Residue replacements in an antibody Fv against a lactose-specific EIIA protein

The target was the PTS system lactose-specific EIIA component from Enterococcus.

Target sequence: MMGFQIIGVAGDAFDYFFEGARLYLTDEKEAAEESIKAGQALLAQVHTLQTKLIQAEANEEEVPYSVIMSHAQDHLTIAISWGRYCELLLQGGNVHA

Starting Fv, numbered sequentially along each chain: VH: EVQLEQSGAELMKPGASVKISCKATGYTSRSYYMEWIKQRPGHSLEWIGEIFARIQETYYNEKVKGKVTFTADASSNTAYMQLSSLTSEDSAVYYCARTEPVDQYWGQGTTLTVSS VL: DIELTQSPATLSVTPGDSVSLSCRASQSVRKYVHWYQQKSHESPRLLIKYAKRLDSGIPSRFSGSGSGTDFTLSINSVETEDFGVYFCQQRDSKPLTFGGGTKLDIK

Co-folded model of the target and the binder:
């Protein structure tokens, strides 16, 4: 149940980040910013769910483990990585001096 | 191919409450903004606010705070706007607009008439 | 709230004329302006996104320009189906706001 929620929301966040990056690379920076912000809002929701899981494990509560939950973490990692890439794009990408 | 269908016209008495619906067809995604816009006769368009349907996060124009409540039902692909304590100033056409960062779709409008 | 002032309030033209509609914001909205057309008894129709990006299916005779506080919608060779009211909307900060509209009439 929770695994499918994470997959869905993280997948949507990735879609917004990917579209944001595409818009940025085609010089549509305003649309890119809006798409990236939507992705960030979705990612914040998944982080809340993940924090609850960590707290449950730390309290020795039963935390469901499954192939679906493992797959959900992979989706979350992909979305986080793309979110960080998009942050770099919006900053204009600093270069080495 | 996204189409938004709003509920029908409403004739209401002052002090009542009304709930206007906006149903999307042609989409399965639940990650969208639903915006609501008011247009009184002889006036311009007024942005009421929005809900990010996936996470149920709302923003209300301060001018309508306390009068309006947004909800979204993922199972029916329908968003709702409830107006309370109706007055004649609430008589208007109300539009829903589904917004993704690139695309935007509008409903046909719902006419609300508040009269004694 | 960011106020948008549209001018003129009414513009009367003959089909075939070219026109420009103005939208001025009370503070910079960068390029976060959309333009809409509304015909009698219809919902608004999105024409231009982000000051200059033509929405899908909108004829190329429509174009938009500007940034900051001054924005223009241009119609090259007005056609009879173009008559109606045109609104600008800023999307830079909430609450989102619309201009008062410019009515495009047949002369």
């Amino acid at each position: 149940m929770m695994g499918f929620q994470i997959i869905g929301v993280a997948g949507d966040a990735f879609d917004y980040f990917f579209e944001g990056a595409r818009l940025y690379l085609t010089d549509e920076k305003e649309a890119a910013e809006e798409s990236i912000k939507a992705g960030q809002a979705l990612l914040a929701q998944v982080h809340t769910l993940q924090t609850k899981l960590i707290q449950a494990e730390a309290n020795e509560e039963e935390v469901p483990y499954s192939v679906i939950m493992s797959h959900a973490q992979d989706h979350l990692t992909i979305a986080i990585s793309w979110g960080r890439y998009c942050e770099l794009l919006l900053q204009g990408g600093n270069v080495h001096a | 191919e996204v189409q938004l269908e709003q509920s029908g016209a409403e004739l209401m008495k002052p002090g009542a409450s009304v709930k206007i619906s906006c149903k999307a067809t042609g989409y399965t995604s639940r990650s969208y903004y639903m915006e609501w816009i008011k247009q009184r006769p002889g006036h311009s368009l007024e942005w009421i606010g929005e809900i990010f349907a996936r996470i149920q996060e709302t923003y209300y124009n301060e001018k309508v705070k306390g009068k309006v409540t947004f909800t979204a039902d993922a199972s029916s692909n329908t968003a709702y706007m409830q107006l309370s304590s109706l007055t004649s100033e609430d008589s208007a056409v109300y539009y829903c607009a589904r917004t993704e960062p690139v695309d935007q779709y509008w409903g046909q409008g719902t006419t609300l008439t508040v009269s004694s | 709230d960011i106020e948008l002032t549209q001018s003129p309030a009414t513009l009367s033209v003959t089909p075939g004329d070219s026109v420009s509609l103005s939208c001025r914001a009370s503070q910079s909205v960068r390029k976060y302006v959309h333009w809409y057309q509304q015909k009698s008894h219809e919902s608004p129709r999105l024409l231009i996104k982000y000051a200059k990006r033509l929405d899908s299916g909108i004829p190329s005779r429509f174009s938009g320009s500007g940034s900051g506080t001054d924005f223009t919608l241009s119609i090259n060779s007005v056609e009879t189906e173009d008559f109606g009211v045109y609104f600008c909307q800023q999307r830079d900060s909430k609450p989102l706001t619309f201009g008062g509209g410019t009515k495009l009439d047949i002369k």

All structures and binding outcomes described here were computed, and none was measured.

1. The first step combined heavy-chain Y33→E (CDR-H1), heavy-chain R54→H (CDR-H2) and light-chain R30→S (CDR-L1). In the starting design, which served as the first reference, Y33 grazed target A38, R54 formed a salt bridge with target D12 and lay against L42, and R30 paired with target E33. The variant came out behind in the prediction and was dropped. It could not be placed reliably on the target. Removing positive charges and adding a negative one probably suited this acidic surface poorly, though no single replacement could be blamed.

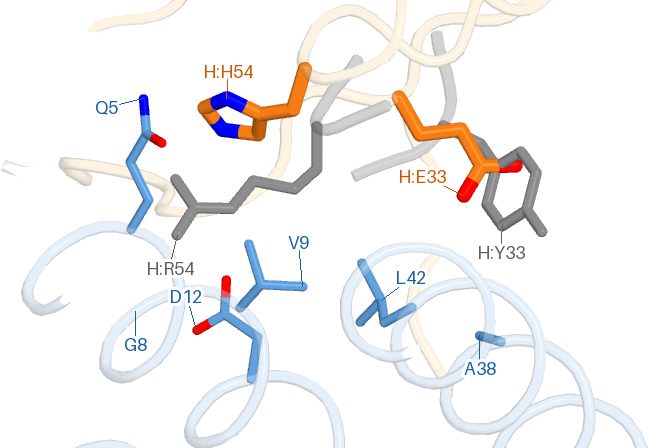
Heavy-chain R54→H and Y33→E overlaid on the reference pose, with old side chains in gray, new ones in orange, and target residues including D12, A38 and L42 in blue. The close-ups each come from a single predicted structure, whose polar contacts are dashed; the description keeps to bonds found in a majority of the models.

2. Heavy-chain S31→G removed a CDR-H1 side chain that hydrogen-bonded to target D12 and rested against D12 and Y16, while its residue also made a backbone hydrogen bond to Y16. The replacement was predicted to be neutral, and the reference stood. Glycine made backbone hydrogen bonds to both target residues. Nearby, heavy-chain F52 traded target A38 and A41 for D12, and heavy-chain R54 lost touch with target L42, so gains and losses may have cancelled.

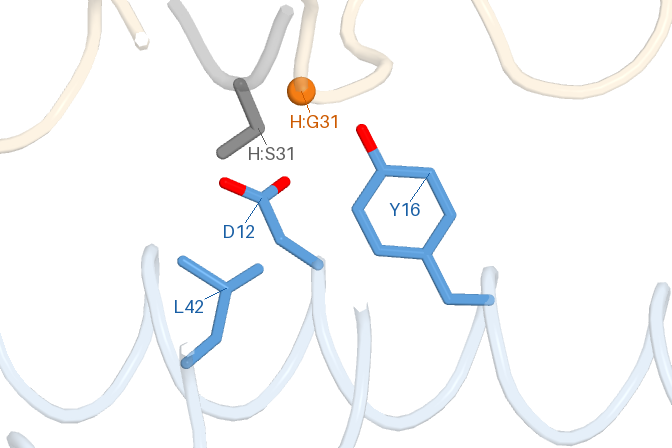
Heavy-chain S31→G beside target D12, Y16 and L42.

3. Heavy-chain S31→A took only the hydroxyl from the same serine, the group suited to hydrogen bonding with target D12. Predicted affinity increased, and this variant became the reference. Alanine still nestled against target D12 and Y16 and kept the backbone bond to Y16. The side-chain hydrogen bond was apparently dispensable, perhaps because a methyl group filled the space without the cost of stripping water from a hydroxyl.

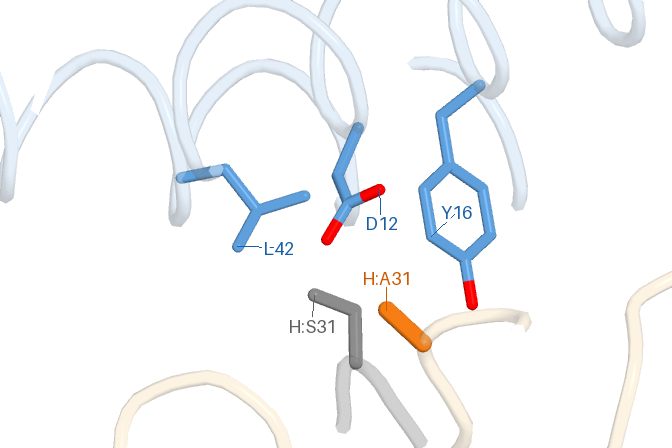
Heavy-chain S31→A with target D12, Y16 and L42.

4. Light-chain Y50→H changed a CDR-L2 tyrosine that lay across target E30, A31 and E34 and hydrogen-bonded to E34. This was computed to be strongly unfavorable, so tyrosine stayed. No dependable binding geometry emerged. Histidine's smaller ring probably could not cover the same stretch of helix.

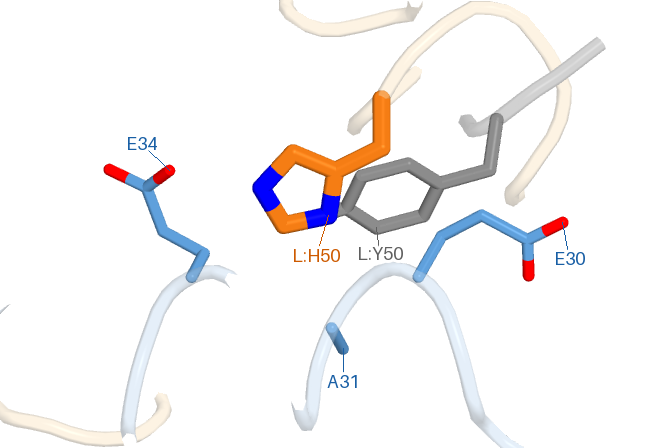
Light-chain Y50→H near target E30, A31 and E34.

5. Heavy-chain R54→H was next tried alone, replacing the arginine that touched target D12 and L42 and formed a salt bridge with D12. Predicted affinity decreased sharply, and the reference was kept. The modelled complex was too uncertain to show new contacts. Histidine is shorter and mostly uncharged, so it likely gave up the charge pairing without offering anything in return.

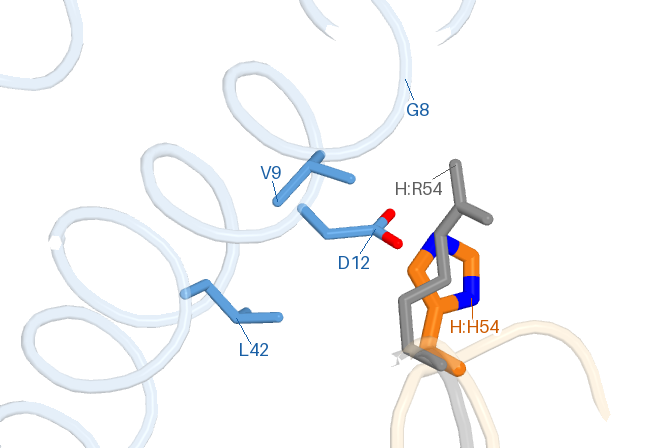
Heavy-chain R54→H overlaid on the reference pose, with target G8, V9, D12 and L42.

6. Heavy-chain R54→Y put a large aromatic ring where the arginine met target D12 and L42. The variant finished far behind in the prediction and was discarded. Its position on the target was unresolved. Tyrosine can in principle lean on a leucine and donate a hydrogen bond to an aspartate, but its rigid, neutral ring seemed a poor stand-in here.

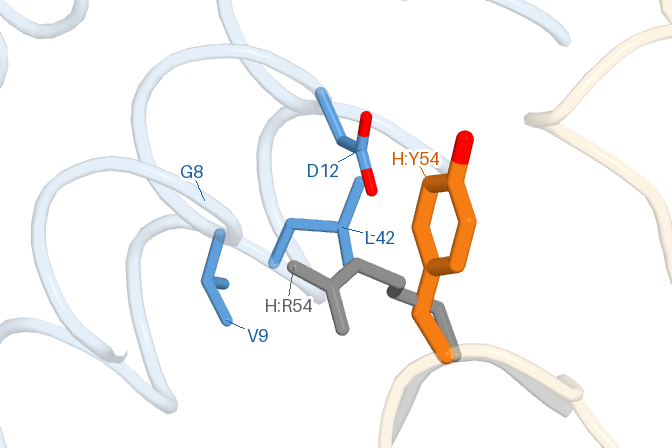
Heavy-chain R54→Y superimposed on the reference pose near target G8, V9, D12 and L42.

7. With heavy-chain R54→E, the side chain paired with target D12 had its charge reversed. The replacement was predicted to be highly deleterious and was not adopted. There was no trustworthy structure to inspect, but repulsion between the glutamate and target D12 would plausibly have added to the loss of the salt bridge.

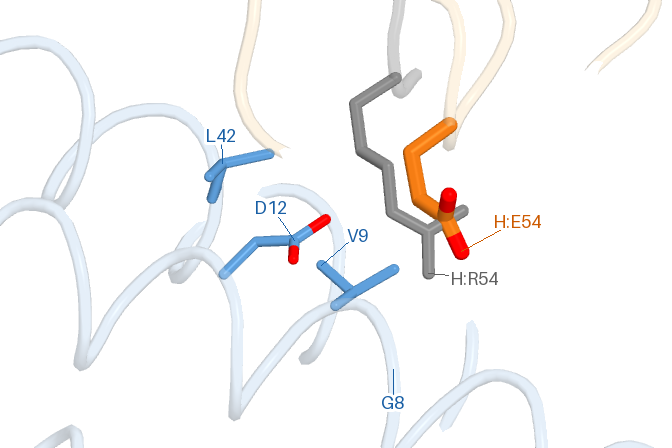
Heavy-chain R54→E alongside target G8, V9, D12 and L42.

8. Light-chain Y50→R brought a positive charge to the position where tyrosine covered target E30, A31 and E34. A large decrease in predicted affinity followed, leaving the reference unchanged. The Fv had no well-defined placement. Together with the histidine result, this suggested that the fit of the tyrosine ring against the helix mattered more than a charge complementary to the nearby glutamates.

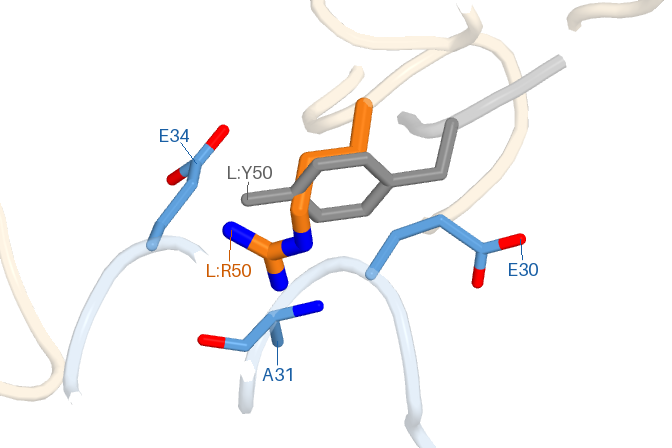
Light-chain Y50→R with target E30, A31 and E34.

9. Heavy-chain A31→T and F52→L were made together. The alanine had sat against target D12 and Y16, and the CDR-H2 phenylalanine had covered a nonpolar patch formed by target A38, A41 and L42. The pair was computed to be unfavorable and was set aside. The Fv shifted: threonine hydrogen-bonded to target D12, touched D12 and L42 and kept the backbone bond to Y16, while heavy-chain R54 picked up target V9. Leucine reached only target L42. Uncovering the target's alanines was a plausible cost, but it could not be separated from the effect of the bulkier threonine.

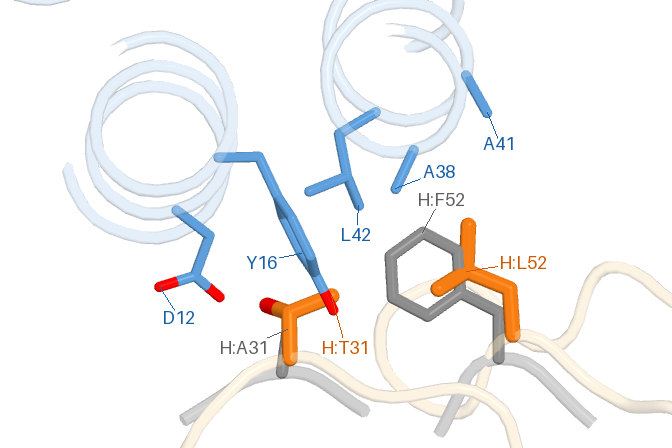
Heavy-chain A31→T and F52→L among target D12, Y16, A38, A41 and L42.

10. Heavy-chain R54→P exchanged the arginine at target D12 and L42 for a residue whose ring restricts the backbone. This variant came out far behind the reference in the prediction and went no further. No reliable complex was obtained. Proline could not supply the salt bridge and may also have distorted CDR-H2.

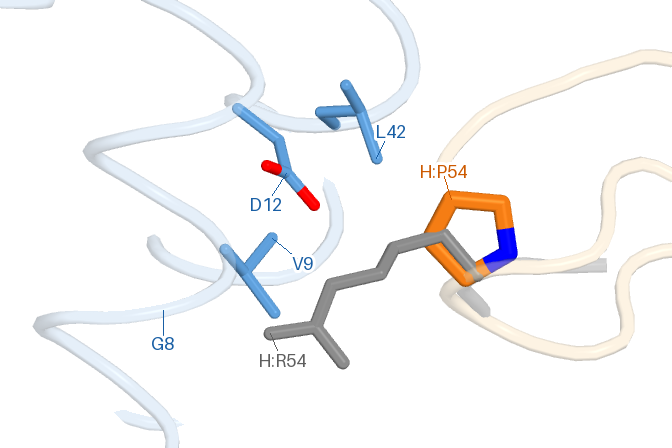
Heavy-chain R54→P laid over the reference pose, with target G8, V9, D12 and L42.

11. This step joined heavy-chain E57→V in CDR-H2 with light-chain Y50→R and R53→Y in CDR-L2. E57 had only brushed target A41, Y50 had covered target E30, A31 and E34, and R53 had leaned on target E28 while hydrogen-bonding to the backbone of D27. The combination was predicted to be severely deleterious and was rejected. Its contacts could not be assigned with confidence. Y50→R had caused a large loss alone and might have explained this one too, so little could be learned about the other replacements.

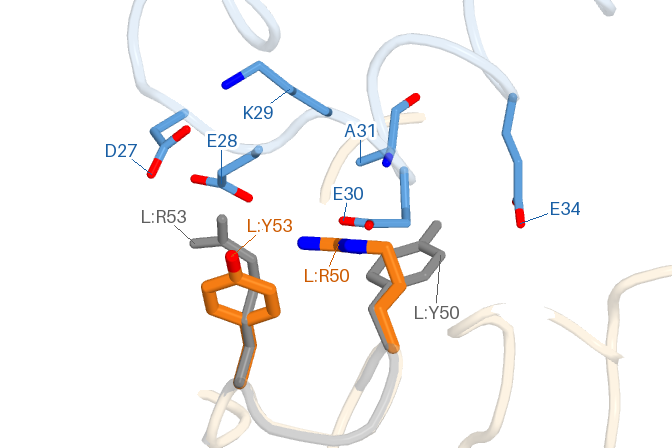
Light-chain Y50→R and R53→Y overlaid on the reference pose beside target D27, E28, E30, A31 and E34.

12. Heavy-chain S29→R and E57→Q altered a CDR-H1 serine with no lasting target contact and the glutamate that skimmed target A41. Predicted affinity increased, and both replacements entered the reference. The new arginine lay against target Y16 and formed a salt bridge with E19, whereas the glutamine remained at the fringe of target A41. Extending the interface to E19 was the likelier explanation, although removing a negative charge near an acidic target could also have helped, and neither replacement was tested alone.

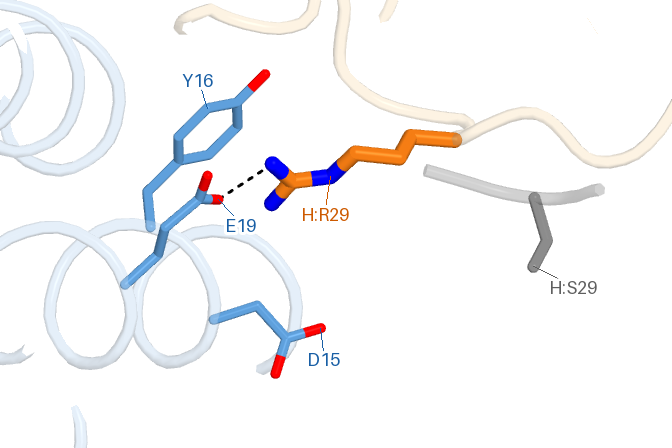
Heavy-chain S29→R near target D15, Y16 and E19.

13. Light-chain Y32→F removed the hydroxyl from a CDR-L1 tyrosine that rested on target E30 and E34 and hydrogen-bonded to E33. The change was computed to be favorable and was carried forward. Phenylalanine kept the ring contacts with E30 and E34 without the hydrogen bond. The contacts did not explain the gain, though a bond to an exposed glutamate often adds little, because water competes for both partners.

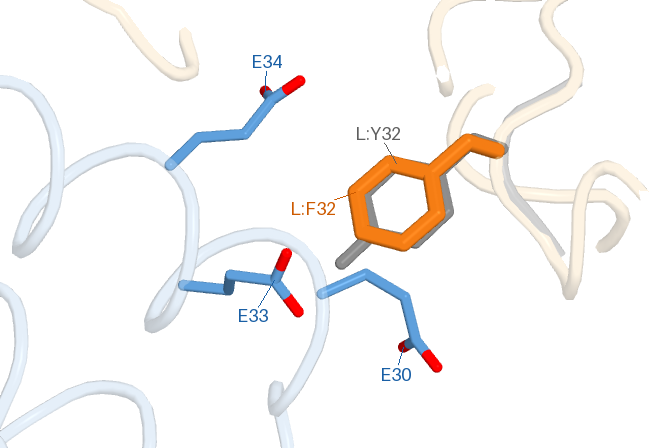
Light-chain Y32→F beside target E30, E33 and E34.

14. Heavy-chain R29→M, A31→E and I55→V came as a set. R29 had engaged target Y16 and E19, A31 had fitted among target D12, Y16 and L42, and I55 in CDR-H2 had touched target A41 and Q45. Predicted affinity decreased steeply, and none of the replacements was retained. The variant's binding geometry was uncertain. Methionine could not pair with target E19, glutamate would have brought bulk and like charge close to D12, and valine had less reach, so any of these might have contributed.

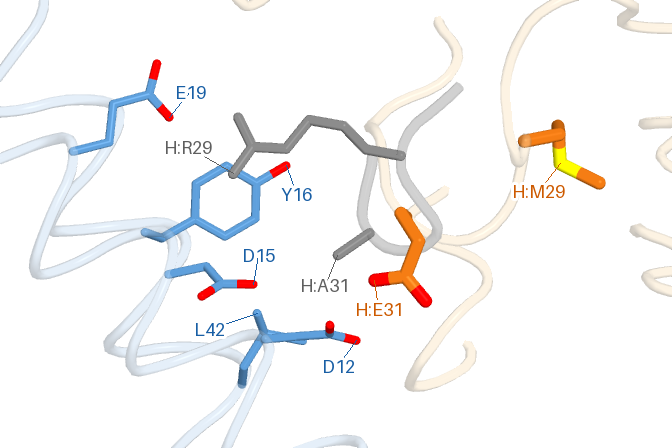
Heavy-chain A31→E and R29→M superimposed on the reference pose, with target D12, D15, Y16, E19 and L42.

15. Heavy-chain R54→V, Q56→R and V102→T spanned CDR-H2 and CDR-H3. R54 had held its salt bridge to target D12 and its contact with L42, Q56 had made no consistent contact, and V102 had rested against target A31. The variant came out ahead in the prediction and became the reference. V54 only grazed target D12 and L42, R56 found no stable partner, and T102 met target L23. Around them, heavy-chain F52 gained target Y16, heavy-chain I55 moved from target A41 to L42, and heavy-chain P101 gained target A31. Heavy-chain A31 lost its packing against target Y16, and light-chain R53 lost a salt bridge to target E28. Every lone replacement of R54 had been very costly, so the context or valine's compact shape probably mattered. R56 may have preserved the loop's positive charge while its neighbors repacked, but no variant isolated any of these replacements.

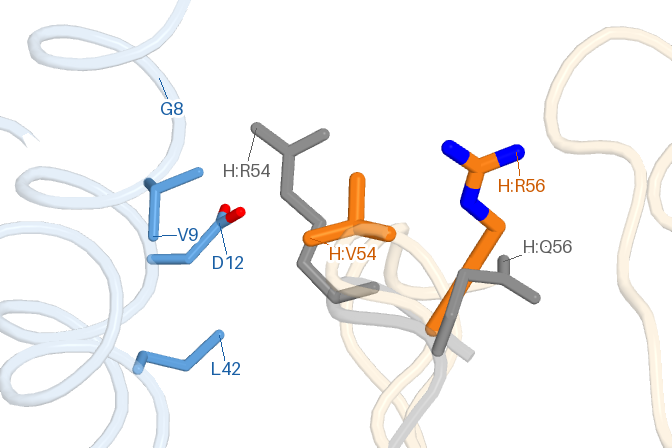
Heavy-chain R54→V and Q56→R with target G8, V9, D12 and L42.

16. Heavy-chain E100→L was paired with light-chain R53→K. The CDR-H3 glutamate had no persistent contact, while the arginine touched target E28 and hydrogen-bonded to the backbone of D27. The pair was predicted to be neutral, so the reference stayed. Leucine made glancing contact with target Y16, lysine formed a salt bridge with target E28, and heavy-chain R29 lost a hydrogen bond to target Y16. The new interactions seemingly just offset those given up.

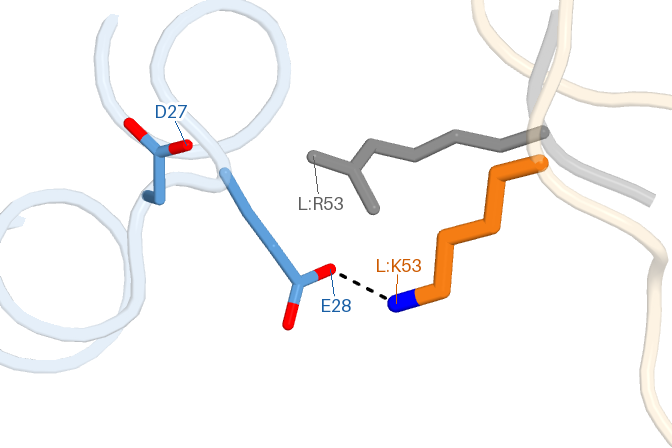
Light-chain R53→K next to target D27 and E28.

The best design was the reference from step 15, carrying heavy-chain S29→R, S31→A, R54→V, Q56→R, E57→Q and V102→T, plus light-chain Y32→F. It came out far ahead of the starting design in the prediction, with moderate confidence in its modelled interface.

Final Fv: VH: EVQLEQSGAELMKPGASVKISCKATGYTRRAYYMEWIKQRPGHSLEWIGEIFAVIRQTYYNEKVKGKVTFTADASSNTAYMQLSSLTSEDSAVYYCARTEPTDQYWGQGTTLTVSS VL: DIELTQSPATLSVTPGDSVSLSCRASQSVRKFVHWYQQKSHESPRLLIKYAKRLDSGIPSRFSGSGSGTDFTLSINSVETEDFGVYFCQQRDSKPLTFGGGTKLDIK

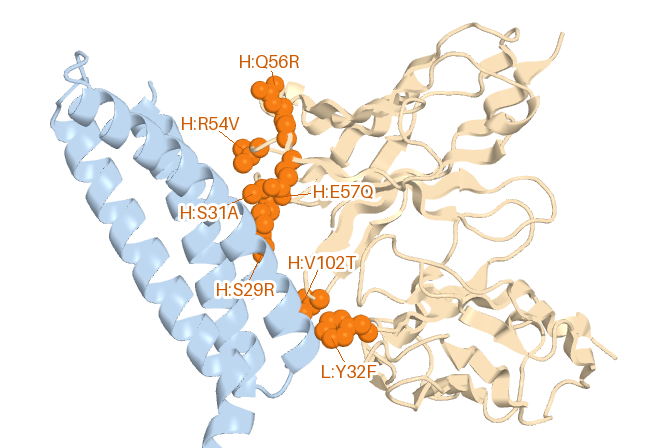
The whole final complex, with the target in pale blue, the Fv in pale orange and the side chains that differ from the start as orange spheres.

Overall, the predictions favored aromatic rings laid against the target's helices. In the final model, heavy-chain F52 covered target Y16, A38, A41 and L42, supported by heavy-chain Y33 and I55, while heavy-chain P101 and T102 reached target Y16, L23, A31 and S35. Light-chain F32 and Y50 lay along target E30 and E34, with phenylalanine preferred to tyrosine at position 32 and tyrosine strongly preferred to histidine or arginine at 50. Heavy-chain position 31 did best with a small, nonpolar alanine.

The favored designs also set arginines against the target's acidic residues: heavy-chain R29 at target E19, light-chain R30 at target E33, and light-chain R53 at target D27 and E28. Target D12 paired with heavy-chain R54 at the start and with heavy-chain R30 in the final model, which suggested that it needed a positive partner but could accept one from either loop. The predictions argued against replacing heavy-chain R54 alone with histidine, tyrosine, glutamate or proline, placing acidic side chains near target D12, or giving up light-chain Y50, and less directly against shrinking heavy-chain F52.